Mutations in a minibinder against NMB1653

The target is the UPF0237 protein NMB1653 from Neisseria meningitidis serogroup B.

Target sequence: MNNSVITVIGKDRVGIVYDVSKILAENQINILNISQQLMDDFFTMIILVDTSKCSKSRQEVLDLFAEESKKLALDIRMQNEEIFQAMHRI

Starting binder sequence: SREKKREIRRLLREFVREHEEARRIRGKFERVIEVMEAIDSLEEAINFVVLALMIFIMESKSREVKRALLRLILEVIAV

Predicted structure:
């Protein structure tokens, strides 16, 4: 199973979802579920994705997200769903 | 590094001491620490902690606690 979880944090502004979705689509990363919270001026989002069609390695995707974070003034991270599921009772 | 993980553990435990809602789920915070310490890559360990804390934000019913959790995330990222 190639599911991963992406976290996005940043100061809220128009176009965050568009910007992140564009990166995912360009890399063949399919969105399975989106959950977001707005807190005052901050945007937070958790995205469940399927990476099975992405040609980049996991480290390449992590590096891409670090680069895009700087460009977009966001914090974009990814975690393997299996590691998170090990905590199943959080 | 192990020193950076120890600092993250300290931040998480201090948060639990300071917030009643976090004390009620102290076991979940301790599980986060356990899993973080088992992840070899610091980058991936931090990614895991950030995800866990964002889940806690989603589950909290208090705006004050949500804000405190966001501040904690920013501290973790800065370690």
């Amino acid at each position: 199973m190639n599911n991963s979880v992406i976290t996005v944090i940043g100061k809220d502004r128009v176009g965050i979802v568009y910007d992140v979705s564009k990166i995912l689509a360009e890399n063949q990363i399919n969105i399975l579920n989106i959950s977001q919270q707005l807190m005052d001026d901050f945007f937070t989002m958790i995205i469940l994705v399927d990476t099975s069609k992405c040609s980049k390695s996991r480290q390449e995707v992590l590096d891409l997200f670090a680069e895009e974070s700087k460009k977009l003034a966001l914090d974009i991270r990814m975690q393997n769903e299996e590691i998170f599921q090990a905590m199943h009772r959080i | 590094s192990r020193e950076k993980k120890r600092e993250i553990r300290r931040l998480l435990r201090e948060f639990v001491r300071e917030h009643e809602e976090a004390r009620r789920i102290r076991g979940k915070f301790e599980r986060v620490i356990e899993v973080m310490e088992a992840i070899d890559s610091l980058e991936e360990a931090i990614n895991f902690v950030v995800l866990a804390l964002m889940i806690f934000i989603m589950e909290s019913k208090s705006r004050e606690v949500k804000r405190a959790l966001l501040r904690l995330i920013l501290e973790v990222i800065a370690v």

Every structure and binding outcome here comes from prediction rather than measurement.

Is a mutant with methionine in place of the binder's Ile57 expected to bind worse than the starting design? Prediction: no, better. This helix 3 side chain moves from the target's Met39 to its Thr44, perhaps because methionine is longer and more flexible. The mutant becomes the working design.

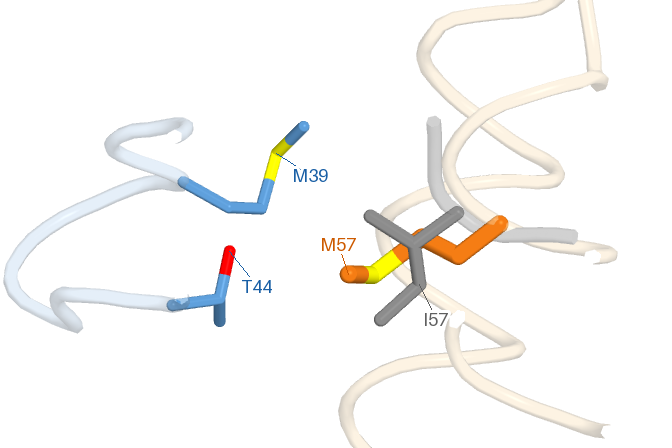
Methionine in place of Ile57, with the old side chain gray, the new one orange, and target Met39 and Thr44 blue. In every panel, a dashed line is a polar contact in that particular model; the text follows the consensus of the predictions, so the two can differ.

How should threonine in place of Ile73, on helix 4, rank against the working design? Prediction: level with it. Isoleucine only grazes the target's Ile9 and threonine rests against it, but a few contacts fade elsewhere. We keep isoleucine.

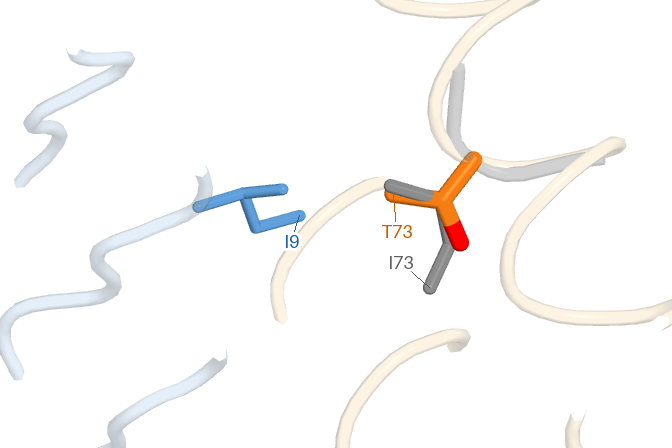
Threonine in place of Ile73, beside target Ile9.

If I put phenylalanine in place of Ile55, on helix 3, does modelled binding go down? Prediction: yes, it drops. Both side chains lie against the target's Phe84, so that contact explains little. The rigid ring may be harder to accommodate.

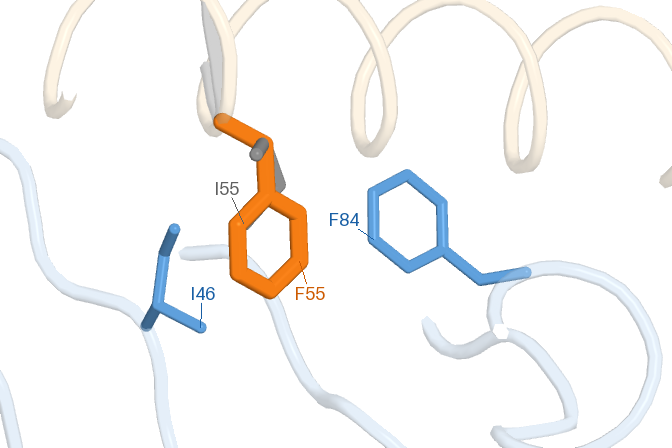
Phenylalanine in place of Ile55, with target Ile46 and Phe84.

With glutamate in place of Arg6, would predicted binding suffer? Prediction: no, it would hold steady. Neither residue makes lasting contact with the target from helix 1, which probably explains why the charge can be reversed. Arginine stays.

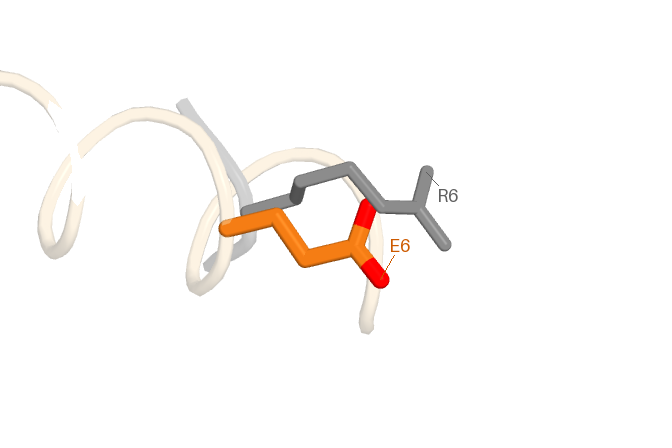
Glutamate in place of Arg6, with no target residue close enough to draw.

Is a mutant with glutamine in place of Glu43, leucine in place of Met54 and serine in place of Glu75 expected to bind worse? Prediction: no, about equally. On helix 3, position 43 loses its hydrogen bond to the target's Gln59 but also a possible repulsion from its Asp63, while leucine covers most of methionine's patch. Position 75, on helix 4, has no steady partner either way. We keep none of them.

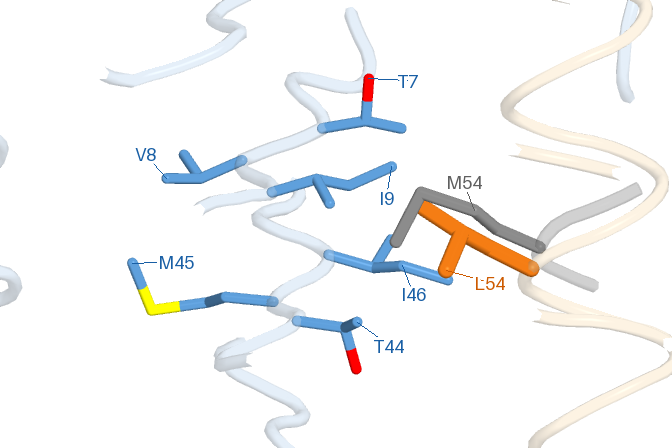
Leucine in place of Met54, among target residues including Thr7, Ile9, Thr44 and Ile46.

Where should alanine in place of Arg31, on helix 2, rank? Prediction: level with the working design, which stays as it is. Both residues touch the target's Ile90, suggesting that this contact needs neither length nor charge.

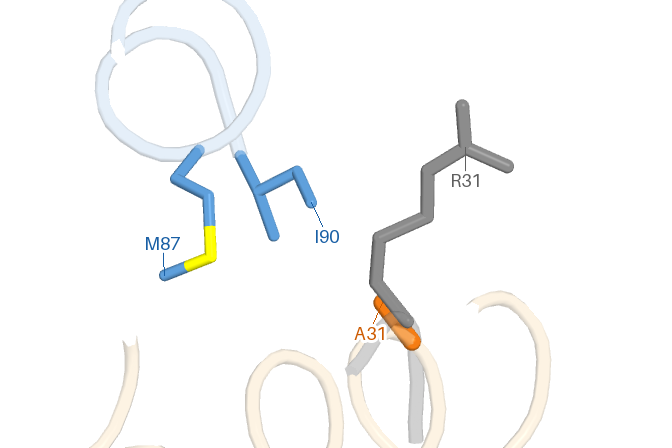
Alanine in place of Arg31, with target Met87 and Ile90.

If I introduce tyrosine in place of Ile77, on helix 4, does computed binding fall? Prediction: yes, steeply. Isoleucine rests on the target's Asp75, and tyrosine also reaches its Ile9 and Arg77. Touching more need not mean fitting better, and the ring may crowd these strands.

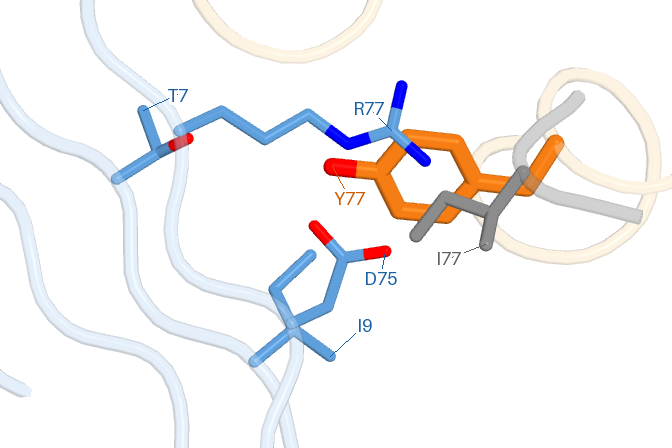
Tyrosine in place of Ile77, with target Thr7, Ile9, Asp75 and Arg77.

Would modelled binding suffer with leucine in place of Met54, lysine in place of Met58 and threonine in place of Ile73? Prediction: no, it would hold steady. On helix 3, Met58 packs against the target's Ser35 and Ile46, whereas lysine hydrogen-bonds to that serine, plausibly an even trade. The other two positions change their contacts little, and the working design stands.

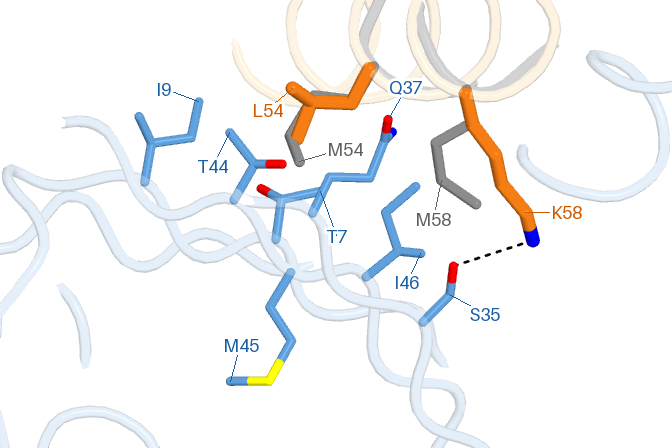
Leucine and lysine in place of Met54 and Met58, with target residues including Ser35 and Ile46.

Is leucine in place of Met54, on its own, expected to weaken binding? Prediction: no, binding is about equal. Leucine gives up the target's Met45 but holds its Thr7, Ile9, Thr44 and Ile46, so either hydrophobic side chain seems to cover this sheet adequately. The working design is unchanged.

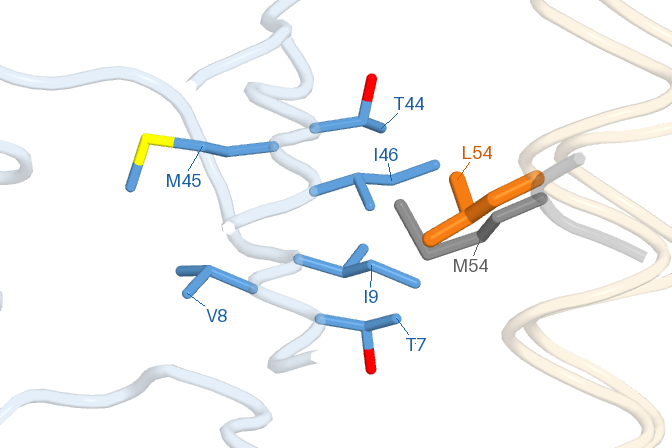
Leucine in place of Met54, with target Thr7 to Ile9 and Thr44 to Ile46.

How should glutamine in place of Glu43 rank by itself? Prediction: level with the working design. This time glutamine preserves the hydrogen bond to the target's Gln59 and the contact with its Leu62. Removing the like charge near target Asp63 brings no evident benefit, so glutamate stays.

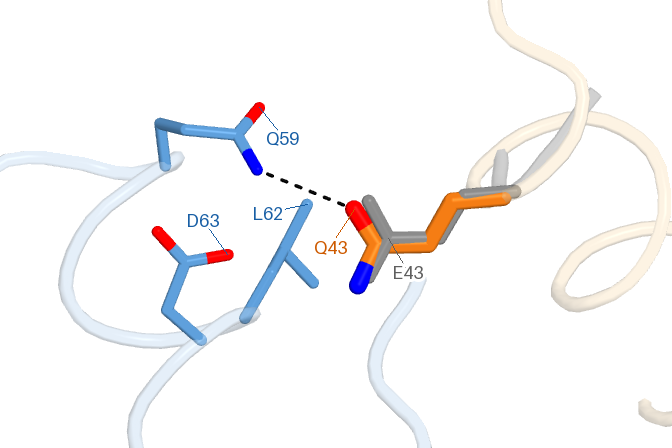
Glutamine in place of Glu43, with target Gln59, Leu62 and Asp63.

If I put isoleucine in place of Arg31, phenylalanine in place of Glu44 and tyrosine in place of Asn47, does predicted binding go down? Prediction: yes, it drops. The two rings on helix 3 find new packing, and tyrosine bonds to the backbone of target Val5 and Thr7. However, Glu44's salt bridge to target Arg58 disappears, as do Asn47's hydrogen bonds to target Arg77 and Met78. Those polar losses may matter, though no single mutation can be blamed.

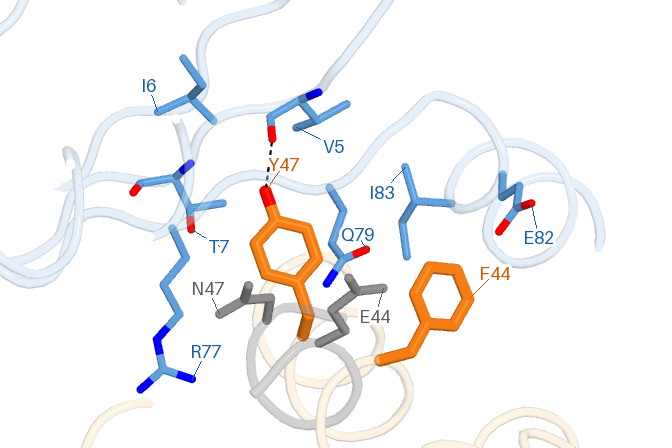
Tyrosine and phenylalanine in place of Asn47 and Glu44, with target residues including Thr7, Arg77 and Ile83.

Would computed binding suffer with isoleucine in place of Met54, asparagine in place of Met57 and tyrosine in place of Leu74? Prediction: no, it would stay much the same. The first two thin out the packing on the target's sheet. Tyrosine, on helix 4, may compensate, keeping target Phe42 while adding Ile9 and a hydrogen bond to the Gly10 backbone. None is carried forward.

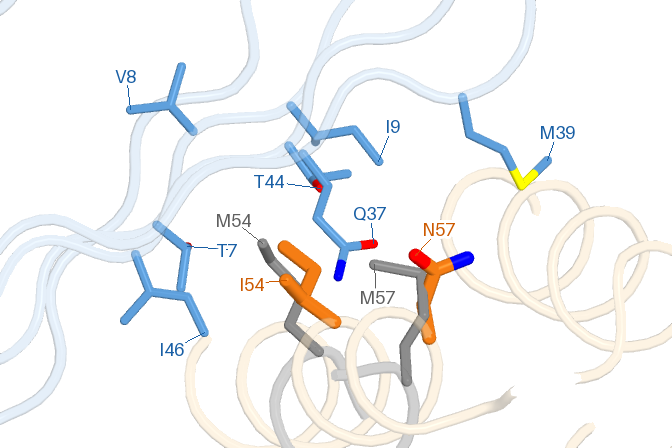
Isoleucine and asparagine in place of Met54 and Met57, with target residues including Thr7, Thr44 and Ile46.

Is a mutant with tyrosine in place of Arg67, on helix 4, expected to bind worse? Prediction: yes, worse. Both residues lie against the target's Met39 and Asp40, but a salt bridge to that aspartate becomes a hydrogen bond. The acid apparently prefers a positive partner.

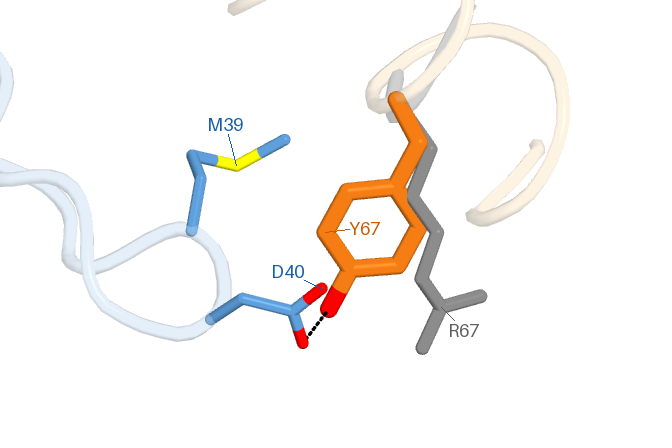
Tyrosine in place of Arg67, with target Met39 and Asp40.

Where should valine in place of Gly27, on helix 2, rank? Prediction: alongside the working design. Either residue merely brushes the target's Ile90, so the added bulk seems to buy nothing. We keep glycine.

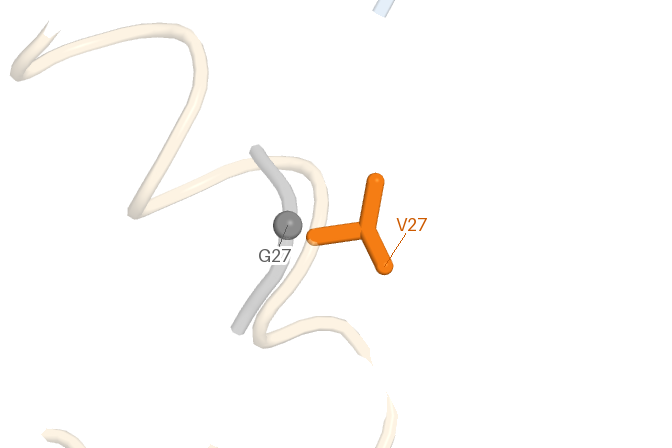
Valine in place of Gly27, with no target residue near enough to draw.

If I introduce methionine in place of Ala52, leucine in place of Met54 and lysine in place of Met58, does modelled binding fall? Prediction: no, it rises. Position 52, on helix 3, shifts from the target's Met87 to its terminal Ile90, leucine holds the sheet, and lysine again bonds to target Ser35. Met52 is a tempting explanation, since the other two gave no gain alongside Thr73, but it is not tested alone. All three enter the working design.

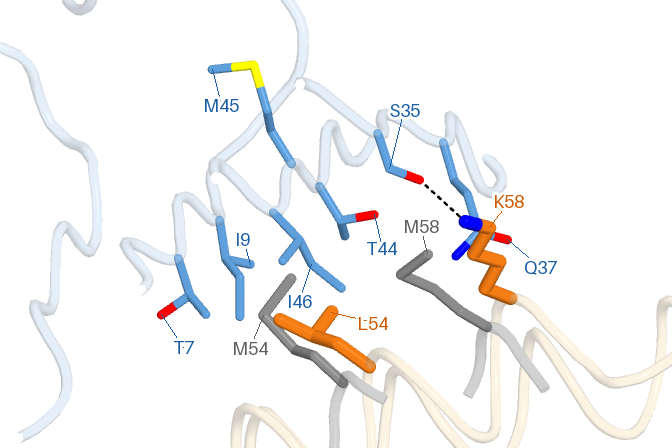
Leucine and lysine in place of Met54 and Met58, with target residues including Ile9, Ser35 and Ile46.

With threonine in place of Leu54, would predicted binding suffer? Prediction: yes, it would. Leucine spans the target's Thr7, Ile9, Thr44 and Ile46, while threonine reaches only Ile46. It is probably too short and polar for this patch.

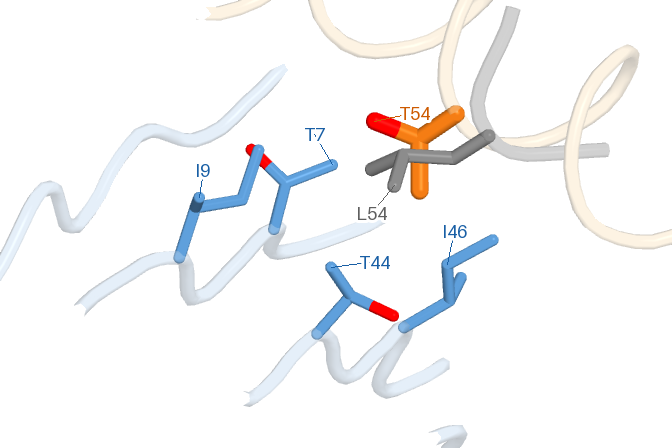
Threonine in place of Leu54, with target Thr7, Ile9, Thr44 and Ile46.

Is a mutant with arginine in place of Glu7, proline in place of Glu20 and aspartate in place of Glu44 expected to bind worse? Prediction: no, about equally. Positions 7 and 20, on helices 1 and 2, have no lasting target contact. Aspartate retains the salt bridge to target Arg58 and adds a hydrogen bond to target Asn80, while some hydrogen bonds lapse elsewhere. We leave these aside.

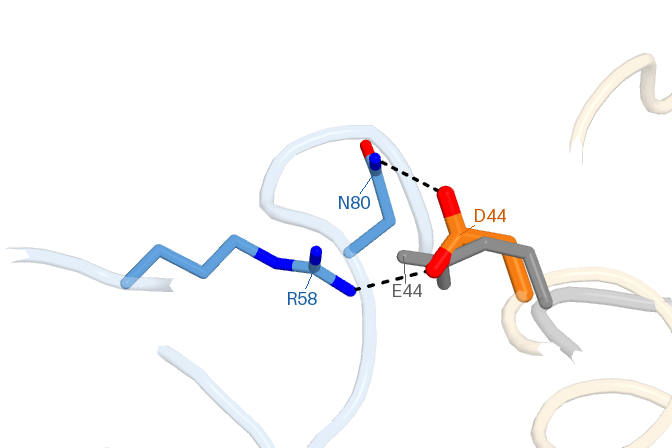
Aspartate in place of Glu44, with target Arg58 and Asn80.

How should methionine in place of the binder's Ile39 rank against the working design? Prediction: slightly above it. This loop position has no stable target contact before or after, so the contacts leave the small gain unexplained. The mutation is carried forward.

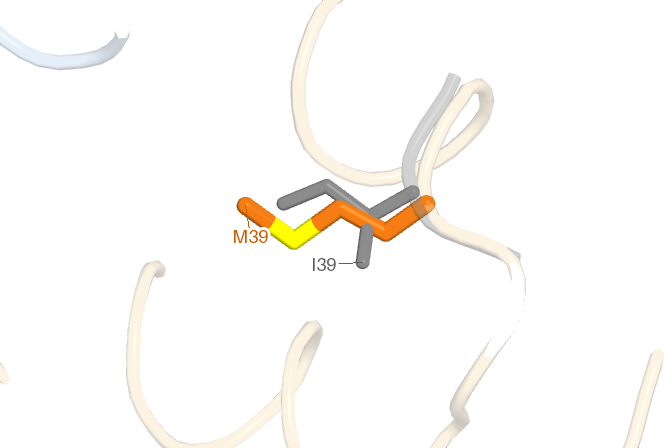
Methionine in place of binder Ile39, with no target residue close enough to show.

If I put methionine in place of Leu54, isoleucine in place of Met57 and lysine in place of Ile77, does computed binding go down? Prediction: yes, by a large margin. Met54 covers much the same patch as leucine, but Ile57 loses the target's Thr44, undoing an earlier gain. Lys77 forms a salt bridge with target Asp75 yet sits near the like charge of target Arg77. Lost packing and repulsion may both contribute, and we cannot separate them.

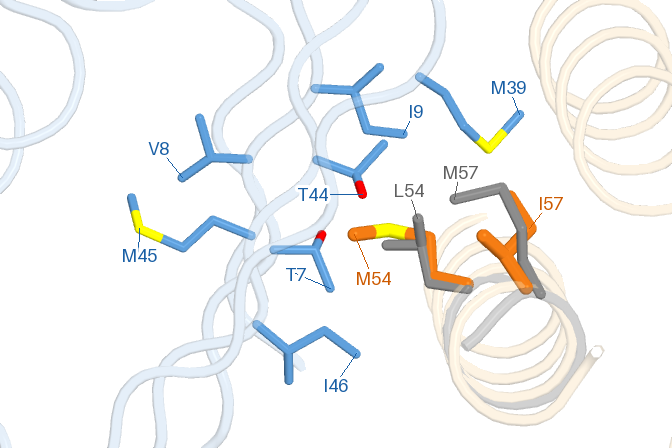
Methionine and isoleucine in place of Leu54 and Met57, with target residues including Met39, Thr44 and Ile46.

The best design overall carries Met39, Met52, Leu54, Met57 and Lys58, and is predicted to bind far better than the start, with a confidently modelled interface.

Final binder sequence: SREKKREIRRLLREFVREHEEARRIRGKFERVIEVMEAMDSLEEAINFVVLMLLIFMKESKSREVKRALLRLILEVIAV

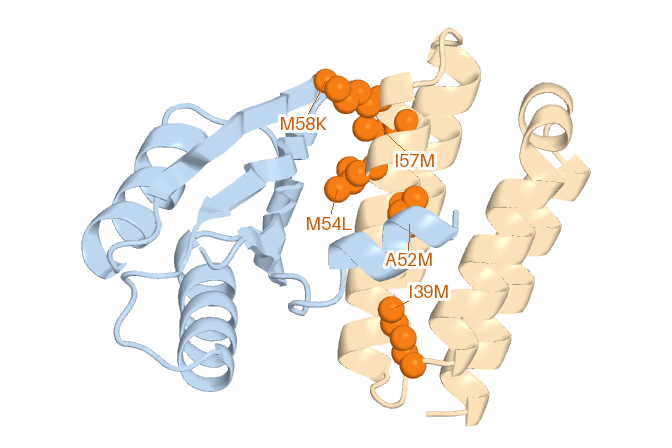
The final complex, with the target pale blue, the binder pale orange and side chains that differ from the start as orange spheres.

What, then, does this target want? The predictions favor hydrophobic side chains along binder helix 3, facing the target's sheet: Leu51, leucine or methionine at 54, and methionine over isoleucine at 57. The binder's Phe48 and Met52 join helix 2 around target Ile90, while its Leu70 and Leu74 cover target Phe42, though several of these roles rest on modelled contacts alone.

Around that core, the favored design pairs binder Arg67 with target Asp40, Asn47 with the target's Arg77, and Lys58 with the target's Ser35, and it keeps an acid at 44. The predictions argue against phenylalanine at binder position 55, threonine at 54, and tyrosine at 67 or especially 77, where isoleucine is the safer choice. Lysine at 77 and rings at 44 and 47 are also suspect, although they are seen only in combination with other mutations.